# Editing a minibinder against a Bacillota acyl-CoA thioester hydrolase

This site on an acyl-CoA thioester hydrolase from Bacillota poses a mixed chemical problem. An exposed strand edge offers backbone hydrogen bonds, while the neighbouring helices and loops set hydrophobic side chains among polar and charged ones. Every structure and change in binding described here comes from computation, not experiment.

Target sequence: MNEASCKTSFRVRYQETDNMGFVHHSVYLIWFEVGRTEWMRQKGLTYRDCEAKGWLLPLVEAGAQYHHPAHYDDLVEIETTLRREKGVSFRFDYIVKNMADGLILATGFTKHVCIGLDHKINRAATKRLQQLFM

Starting binder, 93 residues: GEPPLYFLSAWELAKAHDAAAALVDGETGTVELFMLEAPEARPARLHRDGNRVYAFIKQPDSDDYLVLTFDFRGNRMHLRQEILSAEEAARLQ

The predicted pose of the binder on its target:
Amino acid sequence: MNEASCKTSFRVRYQETDNMGFVHHSVYLIWFEVGRTEWMRQKGLTYRDCEAKGWLLPLVEAGAQYHHPAHYDDLVEIETTLRREKGVSFRFDYIVKNMADGLILATGFTKHVCIGLDHKINRAATKRLQQLFM
Amino acid sequence: GEPPLYFLSAWELAKAHDAAAALVDGETGTVELFMLEAPEARPARLHRDGNRVYAFIKQPDSDDYLVLTFDFRGNRMHLRQEILSAEEAARLQ
Repeated sequence: MNEASCKTSFRVRYQETDNMGFVHHSVYLIWFEVGRTEWMRQKGLTYRDCEAKGWLLPLVEAGAQYHHPAHYDDLVEIETTLRREKGVSFRFDYIVKNMADGLILATGFTKHVCIGLDHKINRAATKRLQQLFM
Repeated sequence: GEPPLYFLSAWELAKAHDAAAALVDGETGTVELFMLEAPEARPARLHRDGNRVYAFIKQPDSDDYLVLTFDFRGNRMHLRQEILSAEEAARLQ
């Protein structure tokens, strides 16, 4: 069954590349954030909305595998998908693709938990987010 | 020895909701950005153990640390965040 996914595209900027013209590996985590933020926006609840409710969504785990470099001015697509997972965490999977040739540049994931301003797991907010997102 | 590591403040990146810190390899000039939950930048102590880099950020009003563990191997990166006691954090150093 297809879970809802969000595709976001942009051109690689010069500032995102190193002296060899390759996109820094750490930049992909920022691109994951872009995809995740747009995924949540399409569900009607942004990070800003969550913060206004006192719901913080810190990252607790991330991973990435880099297959091919990206370069300045490449058109890149981030496909973001929320995966069902047990417990209180939210897992997003990411596929980063160069749109010119269809190559997968990188894959990865992030895991998040919802905490309140007291920095403890907010189970009520978690349930509400699960109902909205899943 | 190991190359020196520098922590750059994630302060300028905190507005992206997944705050980041930069790790600078002093020998190569390589810069790596790391995701942090840090709405306000705090000093971090860095420790490198082979392919792993630990960043220790002391929690306010506690002996606990927010510890980021980065694992860089070939074309892969893995990151974890966790709260550790001072004793647990000391064992990583």

At the start, the binder's strand 6 and the loop before it pair with the target's backbone between Val60 and Tyr66. On helix 1, binder His17 contacts target Tyr47 and Glu51, and binder Asp18 forms a salt bridge with target Arg36. Each design is made from the best so far, called the parent, and all edits are to the binder.

## Glu37 to Asp

Carrying Glu37 to Asp, the binder is probably no different in strength from the parent. This loop glutamate only grazes target Leu56 and Pro58, and the shorter aspartate makes no lasting contact. The pose shifts, but there seems little to lose here. The parent stays.

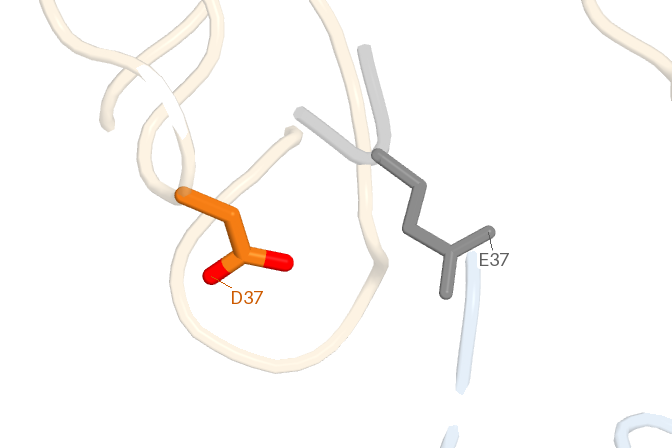
Glu37 to Asp, with the old binder laid onto the new pose; close-ups show old side chains in gray, new ones in orange and target residues in blue, though none is near enough here. The close-ups each come from a single predicted structure, whose polar contacts are dashed; a bond that most other predictions lack is treated as absent in the text.

## Arg76 to Pro and Gln81 to Met

With Arg76 to Pro and Gln81 to Met, the binder is predicted to bind far worse than the parent. Both sit in strand 6, where Arg76 rests against target Gln65 and Gln81 hydrogen-bonds to the backbone of target Leu59 and Val60. The variant cannot be placed reliably. Proline lacks a backbone NH and may distort the strand, but neither edit is isolated. Both are dropped.

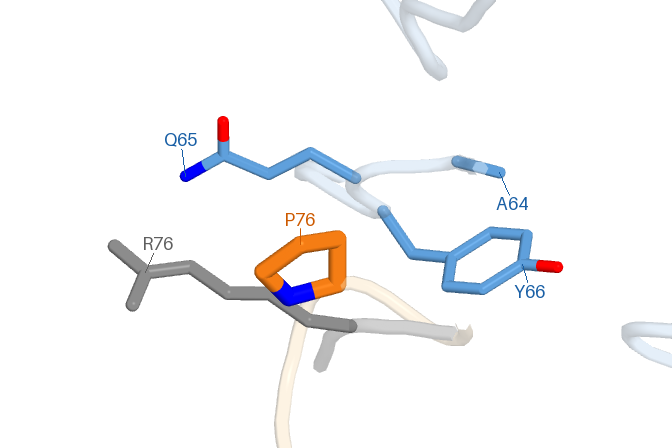
Arg76 to Pro, beside target Ala64, Gln65 and Tyr66.

## Leu79 to Glu

Leu79 to Glu likely makes binding far looser. In the parent, this strand 6 residue pairs backbone to backbone with target Ala62, whereas the variant finds no convincing pose. Glutamate could make the same backbone bond, so the trouble is presumably its charged side chain in nonpolar surroundings. Leucine stays.

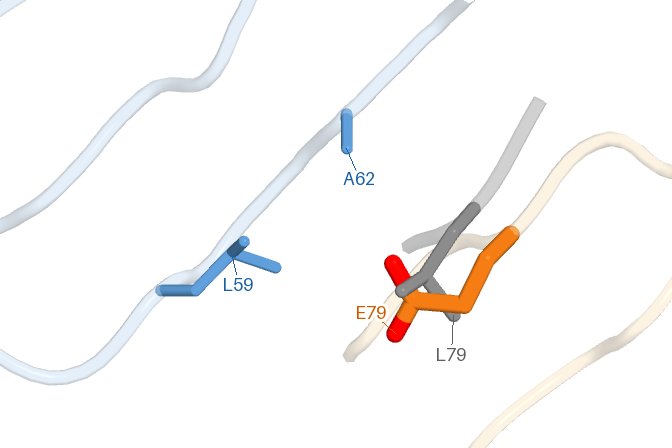
Leu79 to Glu, laid onto the parent's pose, with target Leu59 and Ala62.

## Leu79 to Lys

Carrying Leu79 to Lys, the binder is probably far weaker than the parent. Again no dependable pose emerges to replace the pairing with target Ala62. Since opposite charges fare alike, the position appears to need a hydrophobic side chain, for the interface or for the binder's own fold. The edit is discarded.

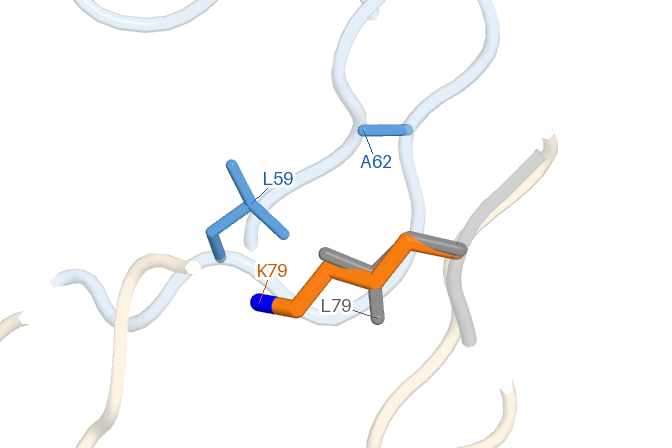
Leu79 to Lys, with target Leu59 and Ala62.

## Glu37 to Leu and Gln81 to Lys

With Glu37 to Leu and Gln81 to Lys, the binder is expected to bind like the parent. Leu37 gives up the loop's faint touch on target Leu56 and Pro58. Lys81 keeps the backbone pairing with target Val60 and lies against Leu59 instead of hydrogen-bonding to it, which suggests that this bond is replaceable. The pose shifts, and binder His17 stops packing against target Tyr47. Neither edit is kept.

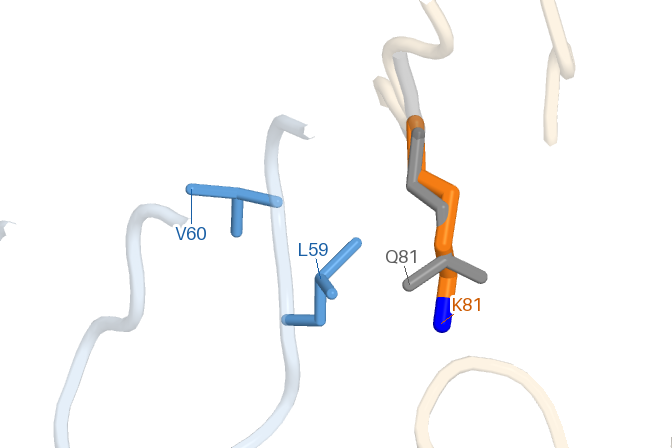
Gln81 to Lys, with target Leu59 and Val60.

## Arg76 to Met and His78 to Phe

Arg76 to Met with His78 to Phe likely leaves binding far looser. In the parent's strand 6, Arg76 lies against target Gln65, while His78 both packs against and hydrogen-bonds to target Glu61. The variant has no trustworthy pose. Phenylalanine cannot make that side-chain bond, a plausible cause, though either edit could be responsible. The parent stands.

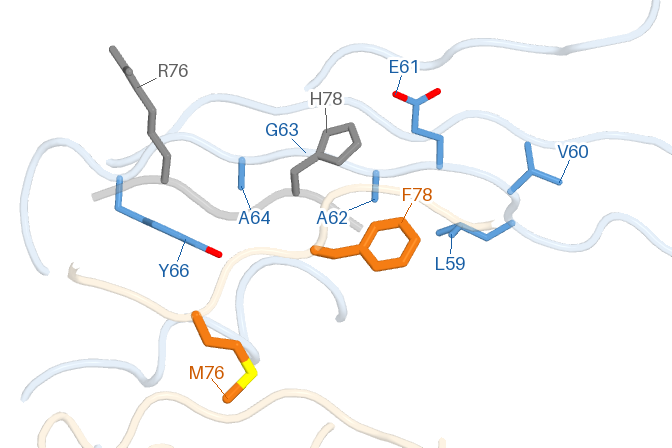
Arg76 to Met and His78 to Phe, laid onto the parent's pose, with target Leu59 through Ala64 and Tyr66.

## His17 to Met

Carrying His17 to Met, the binder is probably far stronger than the parent. On helix 1, histidine packs against target Tyr47 and hydrogen-bonds to Glu51. In a shifted pose, methionine lies against target His25 and Ser26 instead. Binder Phe7 now meets target Pro58 and Ile115, and binder Ala10 meets target Glu33, although binder Met77 leaves target Leu29.

The flexible, nonpolar side chain seems to let the helix settle in a better place, so the gain may extend well beyond one residue. This design becomes the parent.

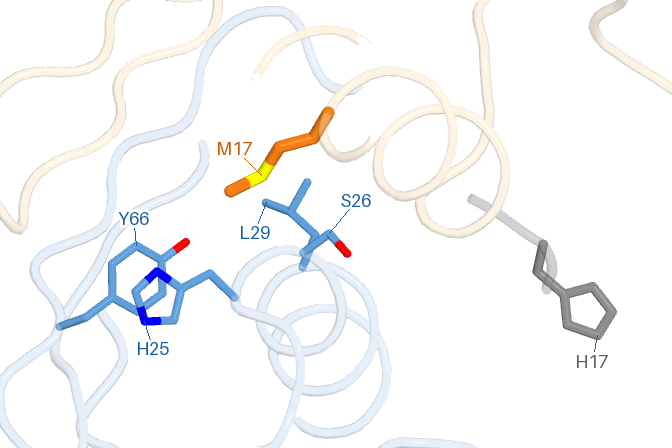
His17 to Met, with the old binder laid onto the new pose, near target His25, Ser26, Leu29 and Tyr66.

## Glu2 to Asp and Asn75 to Ser

With Glu2 to Asp and Asn75 to Ser, the binder is predicted to bind like the parent. Neither acid at loop position 2 holds onto the target. Just before strand 6, serine keeps the backbone pairing with target Tyr66 and trades asparagine's other Tyr66 contacts for hydrogen bonds to Gln65, apparently an even exchange. The edits are not kept.

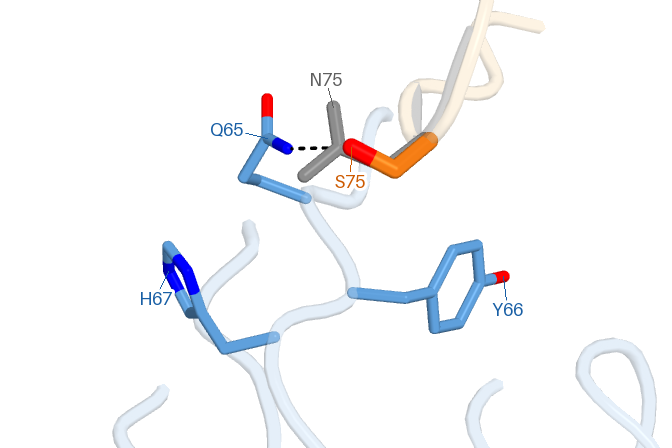
Asn75 to Ser, with target Gln65, Tyr66 and His67.

## Ala14 to Arg and Arg80 to Thr

Ala14 to Arg with Arg80 to Thr is likely on par with the parent. On helix 1, Arg14 rests on target Ser26 and Ile30 as alanine does, and in strand 6, Thr80 takes over arginine's contact with target Glu61. Binder Leu5 gains a backbone bond to target His119, while Phe7 loses target Ile115. Both edited positions keep their partners, which may explain the tolerance. The parent stays.

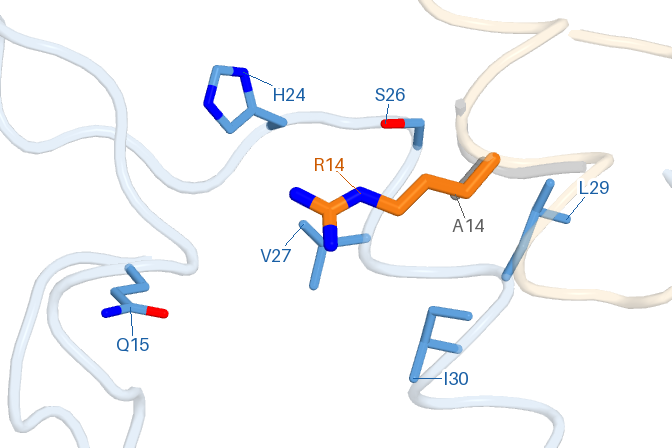
Ala14 to Arg, with target residues including Ser26, Leu29 and Ile30.

## Ala10 to Glu and Trp11 to Arg

Carrying Ala10 to Glu and Trp11 to Arg, both on helix 1, the binder is probably stronger than the parent. Ala10 touches target Glu33. Glutamate keeps that contact, reaches Leu59 and forms a salt bridge with Arg36, although it sits near Glu33's like charge. Arg11 only brushes target Ile30, against which tryptophan packs.

Elsewhere, binder Leu5 pairs with the backbone of target His119, and binder Met77 and Gln81 settle against target Tyr66 and Val60, respectively. The salt bridge may outweigh the repulsion, but the gain cannot be assigned to one edit. Both pass into the new parent.

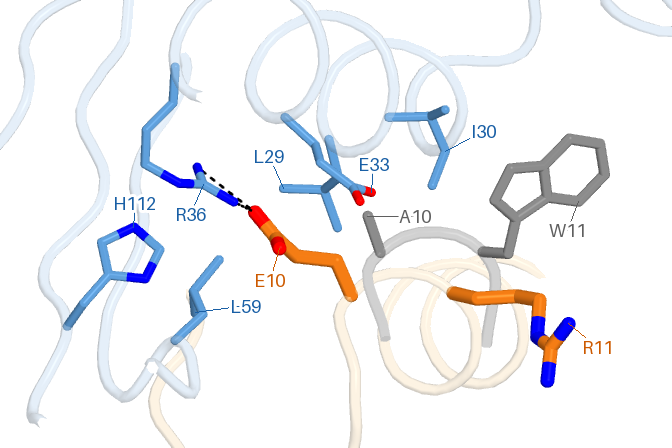
Ala10 to Glu and Trp11 to Arg, with target residues including Ile30, Glu33, Arg36 and Leu59.

## Ala14 to Gly

With Ala14 to Gly, the binder is expected to bind worse than the parent. Alanine's methyl group sits against target Ser26 and Ile30, whereas glycine scarcely reaches Ser26. Binder Phe7 and Leu79 also lose packing, while Met17 and Arg80 gain some. Given that arginine is tolerated in an earlier pair, the position seems to need a side chain that covers this patch and supports a helix. Alanine stays.

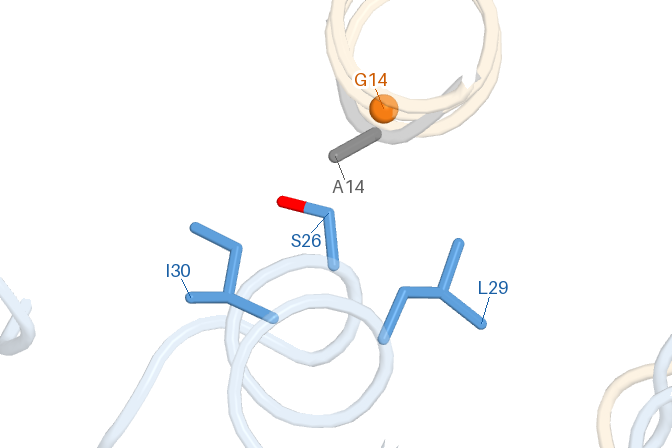
Ala14 to Gly, with target Ser26, Leu29 and Ile30.

## Arg76 to Ser

Arg76 to Ser likely leaves binding on par with the parent. Arginine's packing against target Gln65 gives way to light touches on Ala64, Gln65 and Tyr66. Binder Asn75 loses a hydrogen bond to target Tyr66, and Gln81 its packing against target Val60. Arginine thus looks dispensable, suggesting that its loss alone does not explain the earlier pairs involving this position. The parent is unchanged.

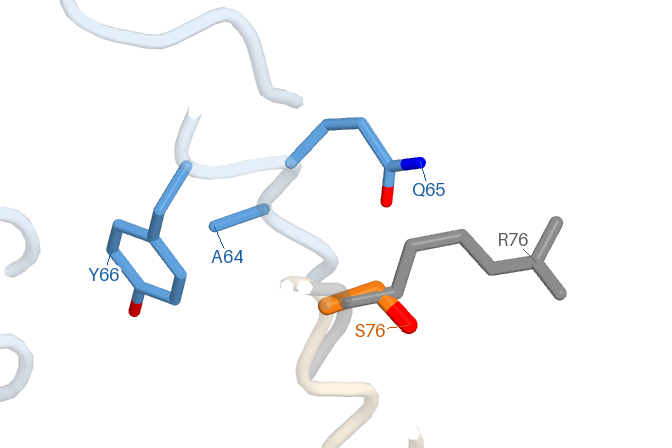
Arg76 to Ser, with target Ala64, Gln65 and Tyr66.

## Met17 to Ser

Carrying Met17 to Ser, the binder is probably weaker than the parent. A hydrogen bond to target His25 replaces packing against His25 and Ser26, and new contacts along strand 6 do not compensate. Both histidine and serine fare worse than methionine, so this helix position appears to prefer nonpolar bulk. Methionine stays.

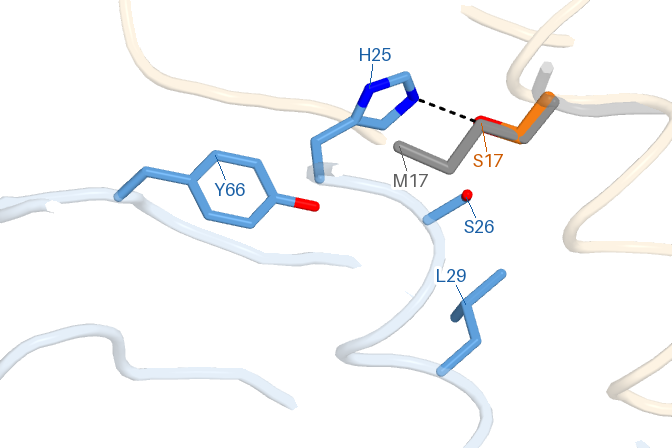
Met17 to Ser, with target His25, Ser26, Leu29 and Tyr66.

## Glu2 to Ala and Leu79 to Ala

With Glu2 to Ala and Leu79 to Ala, the binder is predicted to bind worse than the parent. Position 2 keeps the backbone hydrogen bond it now makes to target Lys120. Ala79 still pairs with target Ala62 but loses the packing that leucine has in this parent against Leu29 and Ala62. Binder Phe7, Leu13 and Ala14 also lose contacts, while Met17 gains target Leu29. Lost bulk at 79 is the likelier cause, though it is not isolated. Both edits are dropped.

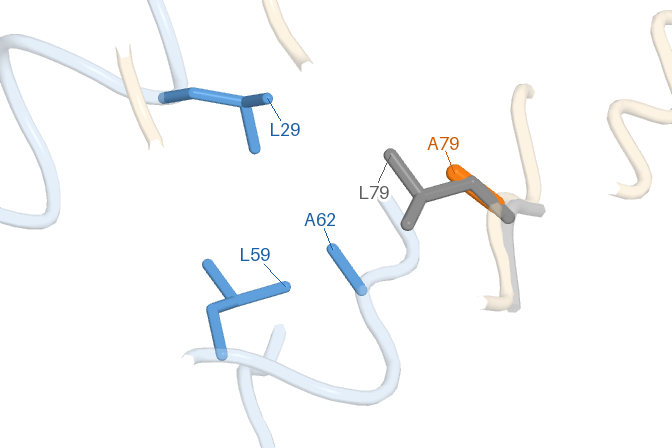
Leu79 to Ala, with target Leu29, Leu59 and Ala62.

## Leu5 to Lys and Glu10 to Asp

Leu5 to Lys with Glu10 to Asp likely matches the parent in binding. In the opening loop, Lys5 keeps the backbone pairing with target His119 but loses a further bond to it and the contact with Ile121. Asp10 no longer reaches target Leu59, yet stays beside Glu33 and keeps the salt bridge with Arg36. Binder Phe7 and Leu79 lose some packing too. The retained pairing and salt bridge may be what matters. The parent stays.

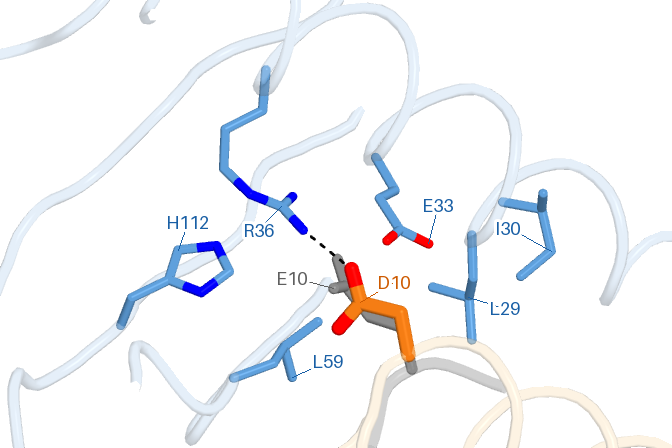
Glu10 to Asp, with target residues including Glu33, Arg36 and Leu59.

## Ala21 to Arg and Glu37 to Leu

Carrying Ala21 to Arg and Glu37 to Leu, the binder is probably no different in strength from the parent. Position 21 on helix 1 makes no persistent target contact in either form. Leu37 gives up glutamate's contact with target His119, and binder Phe7 and Ala14 lose target Ile115 and Ile30, respectively. The contacts do not explain why these losses go unpenalized. Neither edit is kept.

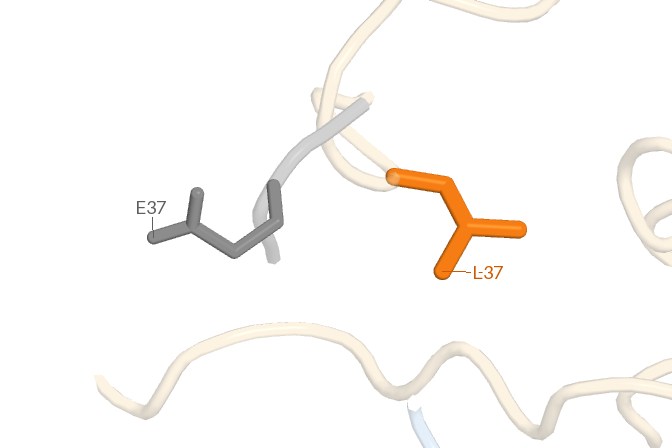
Glu37 to Leu, with the old binder laid onto the new pose and no target residue near enough to draw.

## What this target wants

The best design carries His17 to Met, Ala10 to Glu and Trp11 to Arg. It is predicted to bind far better than the starting binder, with a confidently modelled interface.

Final binder: GEPPLYFLSERELAKAMDAAAALVDGETGTVELFMLEAPEARPARLHRDGNRVYAFIKQPDSDDYLVLTFDFRGNRMHLRQEILSAEEAARLQ

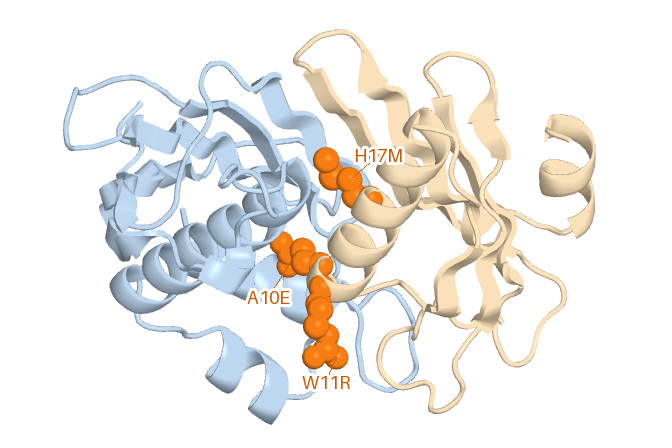
The final complex, with the target in pale blue, the binder in pale orange and side chains that differ from the start as orange spheres.

The predictions favor a binder strand whose positions 75, 77, 79 and 81 pair with target Tyr66, Ala64, Ala62 and Val60. Position 79 suits a hydrophobic side chain of leucine's size. His78 is worth keeping opposite target Glu61, though the evidence comes from a paired edit.

On helix 1, they favor methionine at 17 against target His25 and Ser26, and at least a methyl group at 14 against Ser26 and Ile30. An acid at 10 can reach target Arg36, though its predicted benefit is seen only alongside Arg11. In the opening loop, binder Phe7 covers target Pro58, Val60 and Ile115, while position 5 pairs with the backbone of His119.

Binder positions 2, 21, 37 and 80 appear permissive, as does 76 toward serine. The predictions argue against charge at 79, glycine at 14, and histidine or serine at 17. Less certainly, they also disfavor shrinking Leu79 or placing proline in the pairing strand.